# Nanobody mutations at the interface with a Cytophagales HTH domain-containing protein

The target is a helix-turn-helix (HTH) domain-containing protein from Cytophagales, and the sequence used may be one domain of it. The site combines an N-terminal loop with neighbouring helical surfaces.

Target sequence: MPLQTFPQTLALIGRIDYLIRTRATGTPEQMAERLGVSRSTWFNYVAVLKTDMNFPIEYDRQAQTYYYTRPGAFRMGYVVTEPDVAMPTI

Starting nanobody: QVQLVESGGGSVQAGGSLRLSCAASGTTSSLRTVGWFRQAPGKEREGVAALIIVFRGIYYADSVKGRFTVSLDNAKNTVYLQMNSLKPEDTALYYCAAIVRLRSLGFSESDVNYWGQGTQVTVSA

Modelled complex:
Amino acid sequence: MPLQTFPQTLALIGRIDYLIRTRATGTPEQMAERLGVSRSTWFNYVAVLKTDMNFPIEYDRQAQTYYYTRPGAFRMGYVVTEPDVAMPTI
Amino acid sequence: QVQLVESGGGSVQAGGSLRLSCAASGTTSSLRTVGWFRQAPGKEREGVAALIIVFRGIYYADSVKGRFTVSLDNAKNTVYLQMNSLKPEDTALYYCAAIVRLRSLGFSESDVNYWGQGTQVTVSA
């Protein structure tokens, strides 16, 4: 994987987030191929997102997709914290 | 348990180049982001350039884009900052910085876990 600018890194993580959120990643091999990385690099991506950044990622072997076990959002912008905000969008 | 040692600072005339090095030792497998801050006299310390290792992501401050290049030699656990087309306003104490847990994609002082001692860069007109 060549070096990526900061906007490209955000886009990469945003794409991963979208596919996990919509349960559309496919298998680890399919994600690695889609991103143009090795399978081990894909596992490193998942490990950092899951353990460092606390993304609640798991893999469903029957559905052959990654998914989130809890609702949430990946955000880089300002978030208005209203008591009744049930589901902030992207 | 990470130690960072900078080298390569010095004095140059405007338009010149310098290459800073930062040798990392200790539990270097824990590194997530490595990069450079600088502090000019009377100013706050600011992020200059960073590499988010796992994603190979690169950040540059707007003031250095196109002139500075950050890189990593994994075999030597050494981070470099190639500084070209130097200007007097680049004069500062440059610090190597490391983040060992990627809680966000941020590169601010509060994210940094380990600092080097700093190396002086002086650019004369």
């Amino acid at each position: 994987m060549p070096l990526q600018t900061f906007p490209q890194t955000l886009a990469l993580i945003g794409r991963i987030d979208y596919l996990i959120r919509t349960r559309a990643t496919g298998t680890p091999e399919q994600m690695a191929e889609r991103l143009g990385v090795s399978r081990s690099t894909w596992f490193n991506y998942v490990a950092v997102l899951k353990t460092d950044m606390n993304f609640p990622i798991e893999y469903d072997r029957q559905a052959q997709t990654y998914y989130y076990t809890r609702p949430g959002a990946f955000r880089m912008g300002y978030v208005v914290t209203e008591p009744d905000v049930a589901m902030p969008t992207i | 348990q990470v130690q960072l040692v900078e080298s390569g600072g010095g004095s140059v005339q405007a338009g010149g180049s310098l290459r800073l090095s930062c040798a990392a030792s200790g539990t270097t497998s824990s590194l997530r982001t490595v990069g450079w801050f600088r502090q000019a006299p009377g100013k706050e310390r600011e992020g200059v350039a960073a590499l988010i290792i796992v994603f190979r992501g690169i950040y540059y401050a707007d003031s250095v884009k196109g002139r500075f290049t950050v890189s990593l030699d994994n075999a030597k656990n050494t981070v470099y900052l190639q500084m070209n087309s130097l200007k007097p306003e680049d004069t500062a104490l440059y610090y190597c910085a490391a983040i060992v847990r990627l809680r966000s994609l941020g590169f601010s002082e509060s994210d940094v876990n380990y600092w080097g001692q700093g190396t002086q860069v002086t650019v004369s007109a």

Residues are numbered sequentially along each chain, not by an antibody scheme. All structures and binding effects are computed, not measured, and may be mistaken. Every mutation is in the nanobody, and each mutant is built on and compared with the current lead, initially the starting design.

## CDR2 and CDR3 across the loop and helices

The CDR3 mutant p.Leu102Phe/p.Ser104Gly is predicted to weaken binding. Nanobody Leu102 rests against target Val48, Asp52 and Met53, while Ser104 only grazes target Met53. The mutant cannot be placed reliably. The ring may be too bulky, or glycine may loosen the loop; the pair does not separate these possibilities.

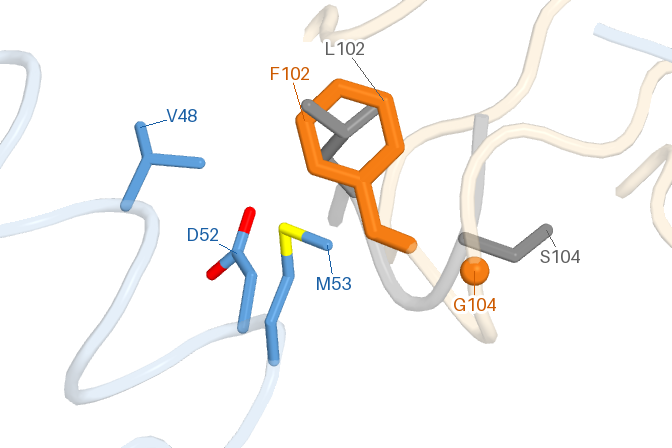
Mutations p.Leu102Phe/p.Ser104Gly near target Val48, Asp52 and Met53, with old side chains gray, new ones orange and target residues blue. Only one of the repeated predictions is pictured each time, with dashes for its possible hydrogen bonds; the text follows the consensus of the predictions, so the two can differ.

In CDR2, p.Ile58Leu is predicted to strengthen binding and becomes the current lead. Leucine keeps the contact with target Leu3 and the backbone hydrogen bond with target Gln4, but loses the one with target Phe6. These contacts do not explain the gain.

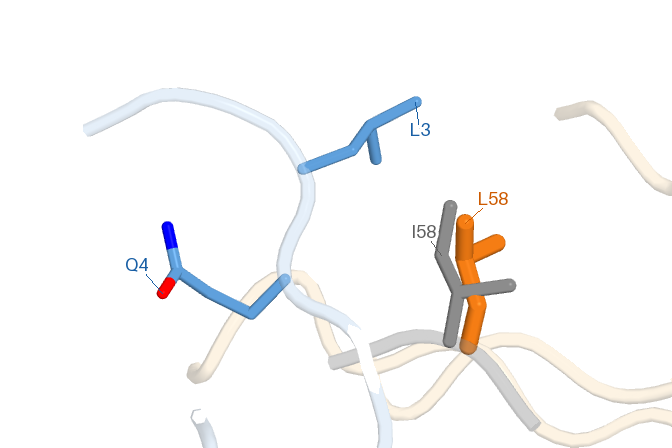
Mutation p.Ile58Leu beside target Leu3 and Gln4.

With p.Phe55Tyr/p.Arg101Met, predicted binding weakens greatly and no credible pose remains. CDR2 Phe55 sits among target Thr9, Ile13, Tyr45, Val48 and Leu49, a largely nonpolar setting that may not accommodate a hydroxyl. Methionine also removes the positive charge of CDR3 Arg101 from beside target Asp52. Either could be responsible.

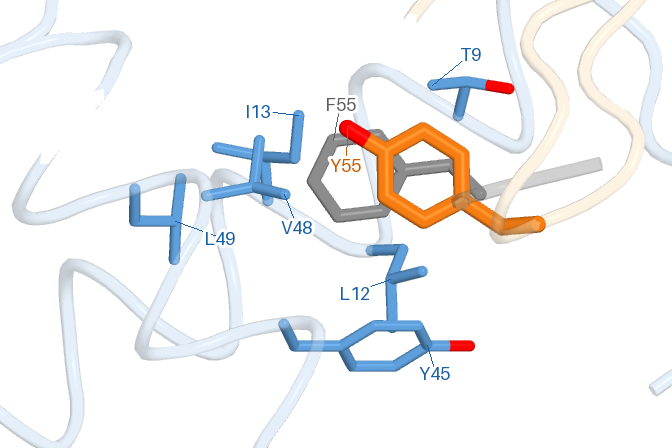
Mutation p.Phe55Tyr, laid onto the earlier pose, among target Thr9, Leu12, Ile13, Tyr45, Val48 and Leu49.

## CDR1 and CDR3 around target Asp52 and Phe6

The mutant p.Leu102Val/p.Phe107Leu is predicted to strengthen binding, and both mutations carry forward. The shorter valine retains target Val48 and Met53 and the backbone hydrogen bond to target Asp52, but no longer nestles against that aspartate; nor does nanobody Arg32. Nanobody position 107 makes no lasting contact before or after. CDR2 Leu58 and Tyr59 gain packing with target Gln4 and Phe6, respectively, suggesting an indirect benefit that cannot be assigned to either mutation.

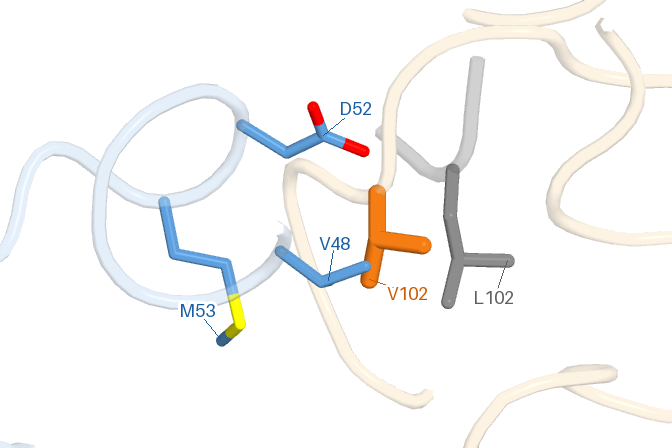
Mutation p.Leu102Val beside target Val48, Asp52 and Met53.

In CDR1, p.Arg32Ser is predicted to weaken binding severely, leaving the pose uncertain. The arginine lies against target Val48 and forms a salt bridge with target Asp52. Serine has neither the reach nor the charge, so this single mutation suggests that the arginine is an anchor.

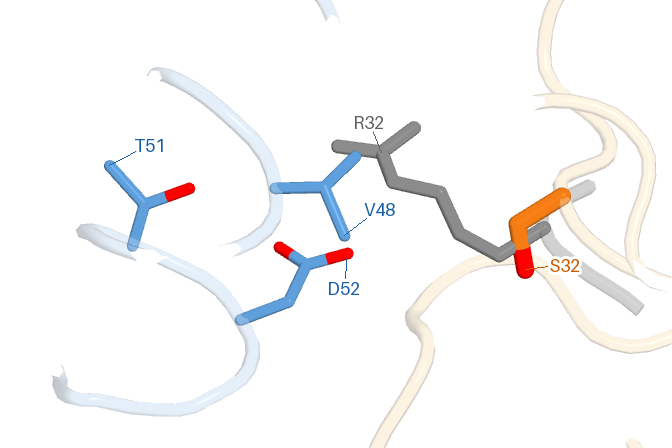
Mutation p.Arg32Ser near target Val48, Thr51 and Asp52.

Predicted binding is essentially unchanged by p.Val102Thr, which is not retained. Threonine, shaped like valine but more polar, loses the packing with target Val48 and Met53 and keeps the backbone hydrogen bond to target Asp52. That packing therefore seems dispensable here.

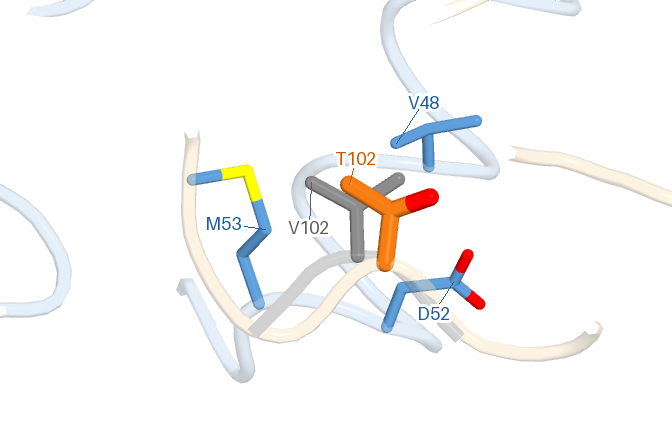
Mutation p.Val102Thr beside target Val48, Asp52 and Met53.

The CDR3 mutation p.Gly106Arg is predicted to strengthen binding and joins the current lead. Glycine makes no persistent contact, whereas arginine reaches target Phe6. A long side chain with a flat, charged end can lie favorably against an aromatic ring, which may account for the gain.

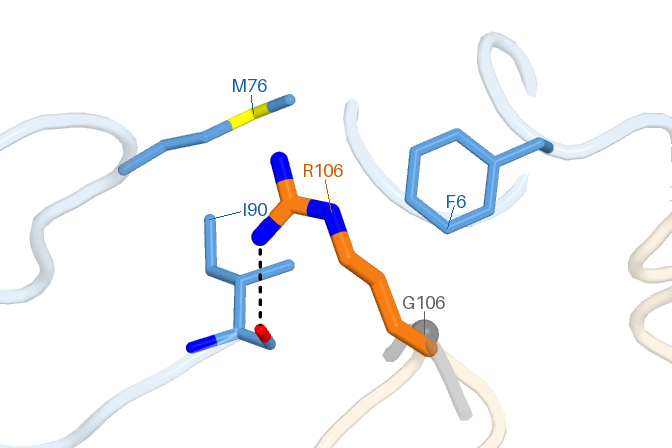
Mutation p.Gly106Arg near target Phe6, Met76 and Ile90.

For the adjacent p.Leu105Asp, predicted binding weakens sharply and the model finds no dependable pose. Nanobody Leu105 covers target Phe6, Thr9, Leu10 and Ile13. Aspartate probably forfeits this hydrophobic contact while bringing a charge to a surface ill suited to it.

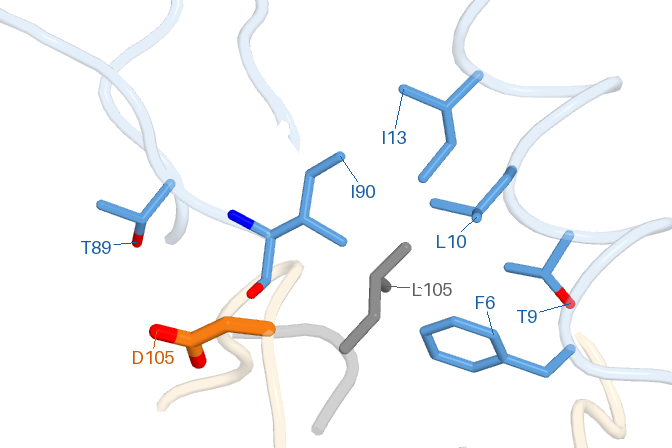
Mutation p.Leu105Asp, laid onto the earlier pose, near target Phe6, Thr9, Leu10, Ile13, Thr89 and Ile90.

The CDR3 pair p.Val100Met/p.Arg103Leu is predicted to weaken binding substantially, with no trustworthy pose. Both original residues only brush target Asp52, and nanobody Arg103 also skims target Asn54 and Thr89. Such light contacts do not explain the loss, although altered loop shape or the removal of positive charge might contribute.

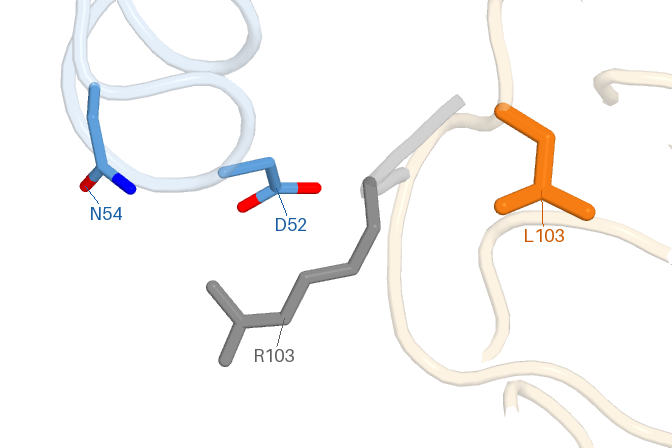
Mutation p.Arg103Leu, laid onto the earlier pose, near target Asp52 and Asn54.

On its own, p.Val102Lys is predicted to weaken binding greatly, and the pose becomes unreliable. Although target Asp52 is close, the valine side chain faces the nonpolar target Val48 and Met53. Since threonine is tolerated, the likely problem is lysine's charge or length.

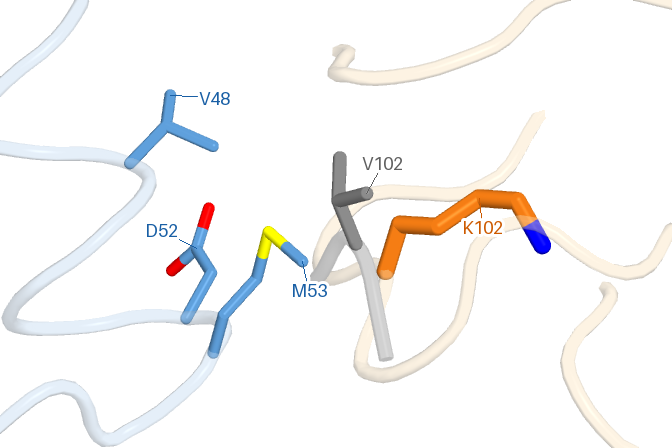
Mutation p.Val102Lys beside target Val48, Asp52 and Met53.

Predicted binding weakens markedly with p.Arg101Lys/p.Leu105Arg, which yields no convincing pose. Nanobody Arg101 lies against target Asp52 and hydrogen-bonds to the backbone of target Thr51; lysine preserves its charge but not its geometry. Arginine in place of nanobody Leu105 brings charge to the hydrophobic patch at target Phe6, Leu10 and Ile13. The aspartate mutant makes this a plausible cause, though the lysine may contribute.

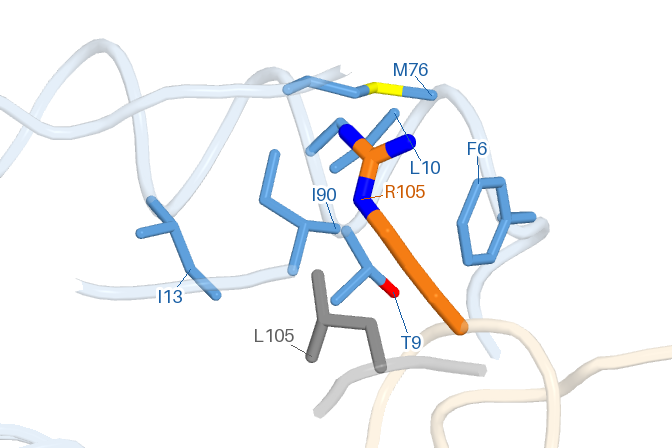
Mutation p.Leu105Arg, laid onto the earlier pose, near target Phe6, Thr9, Leu10, Ile13, Met76 and Ile90.

The mutant p.Val102Leu/p.Ser108Arg is predicted to strengthen binding and becomes the current lead. The restored leucine again lies against target Asp52, as does nanobody Arg32, while nanobody position 108 stays without a stable contact. Nanobody Phe55, Leu105 and Arg106 lose their packing with target Val48, Leu10 and Phe6, respectively. The contacts give a mixed account, and because each swap between leucine and valine comes with another mutation, neither residue is shown to be superior.

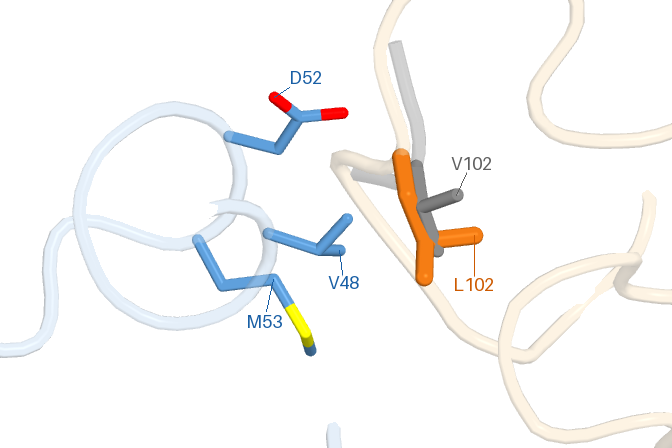
Mutation p.Val102Leu beside target Val48, Asp52 and Met53.

## CDR2 along the target's N-terminal region

Binding is predicted to stay about the same with p.Tyr59Phe, so the current lead keeps tyrosine. Either ring contacts target Phe6, suggesting that the hydroxyl adds little.

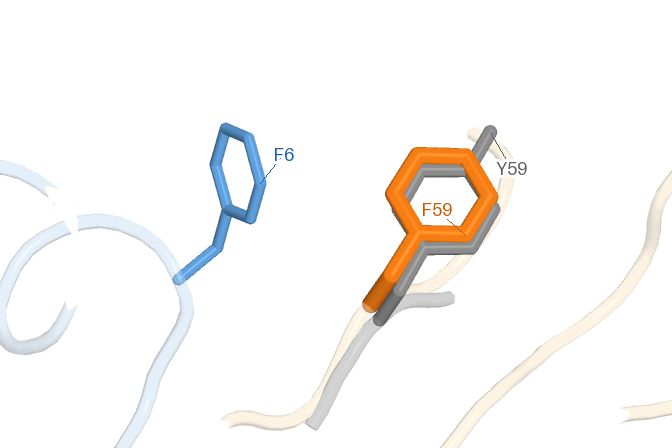
Mutation p.Tyr59Phe beside target Phe6.

The combination p.Phe55His/p.Gly57Ser is predicted to weaken binding severely, and no well-defined pose emerges. Histidine puts a smaller, polar ring where nanobody Phe55 meets target Thr9, Ile13, Tyr45 and Leu49. Nanobody Gly57 passes lightly by target Gln4 and Thr9, where a side chain might crowd the interface or strain the loop. Neither mutation is tested alone.

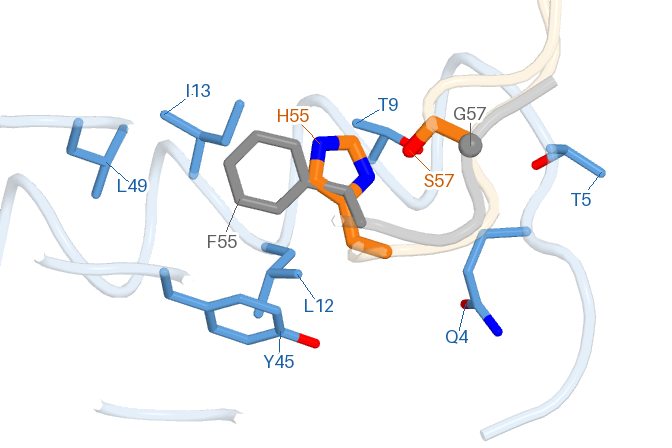
Mutations p.Phe55His/p.Gly57Ser, laid onto the earlier pose, near target Gln4, Thr5, Thr9, Leu12, Ile13, Tyr45 and Leu49.

With p.Leu58Pro/p.Arg101Pro, binding is predicted to weaken greatly, and the nanobody shifts. Its Pro58 gives up target Leu3 and the backbone bond with target Gln4, only grazing target Phe6, Pro7 and Gln8. Its Pro101 loses the arginine's hydrogen bonds to target Thr51, Asp52 and Asn54. Nanobody Arg56 also leaves target Met1 and Leu3, and new contacts from nanobody Ala50 and Ile52 around target Phe6 do not compensate. Proline restricts the backbone and cannot donate hydrogen bonds, so it could disrupt either loop.

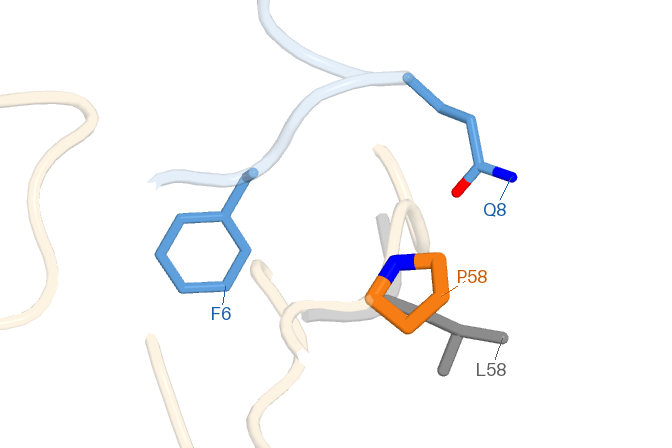
Mutation p.Leu58Pro near target Phe6 and Gln8, with the old binder laid onto the new pose.

The mutation p.Arg56Asn leaves predicted binding about level and is not adopted. Asparagine no longer lies against target Met1, but keeps the hydrogen bond to its backbone, the contact with target Leu3 and the backbone pairing with target Gln4. Arginine's length and charge appear unnecessary here.

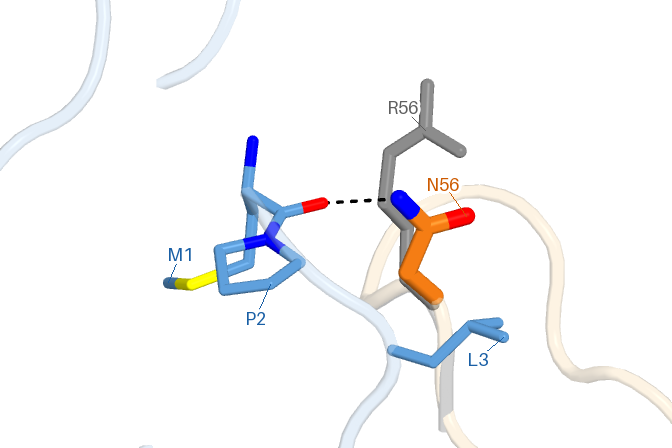
Mutation p.Arg56Asn near target Met1, Pro2 and Leu3.

## The complete interface

The best design carries p.Ile58Leu/p.Gly106Arg/p.Phe107Leu/p.Ser108Arg, with the original leucine back at position 102. It is predicted to bind far more strongly than the starting nanobody, and its interface is modelled with confidence.

Final nanobody: QVQLVESGGGSVQAGGSLRLSCAASGTTSSLRTVGWFRQAPGKEREGVAALIIVFRGLYYADSVKGRFTVSLDNAKNTVYLQMNSLKPEDTALYYCAAIVRLRSLRLRESDVNYWGQGTQVTVSA

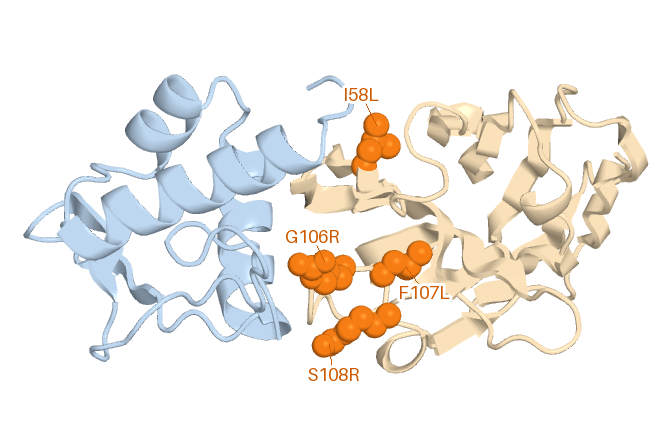
The final complex, with the target pale blue, the nanobody pale orange and side chains that differ from the start as orange spheres.

The predictions favor hydrophobic side chains against the target's helices: nanobody Val54 by target Asn44, Tyr45 and Val48, Phe55 by target Ile13, Tyr45 and Leu49, and Leu105 by target Phe6 and Ile13. Around target Asp52 they favor nanobody Arg32 for its salt bridge and Arg101 for its hydrogen bonds. Nanobody position 102 suits an uncharged residue of modest size, such as leucine, valine or threonine.

Along the target's N-terminal loop, the models favor intact CDR2 backbone pairing with target Gln4, with leucine at nanobody position 58, arginine or asparagine at 56, and tyrosine or phenylalanine at 59. Arginine at nanobody position 106 helps on its own, although its contact with target Phe6 does not persist.

The predictions argue against shortening nanobody Arg32 to serine or placing a charge at nanobody positions 102 or 105. Polar rings at 55, proline at 58 and replacements for Arg101 also look unfavorable, though these are seen only alongside other mutations.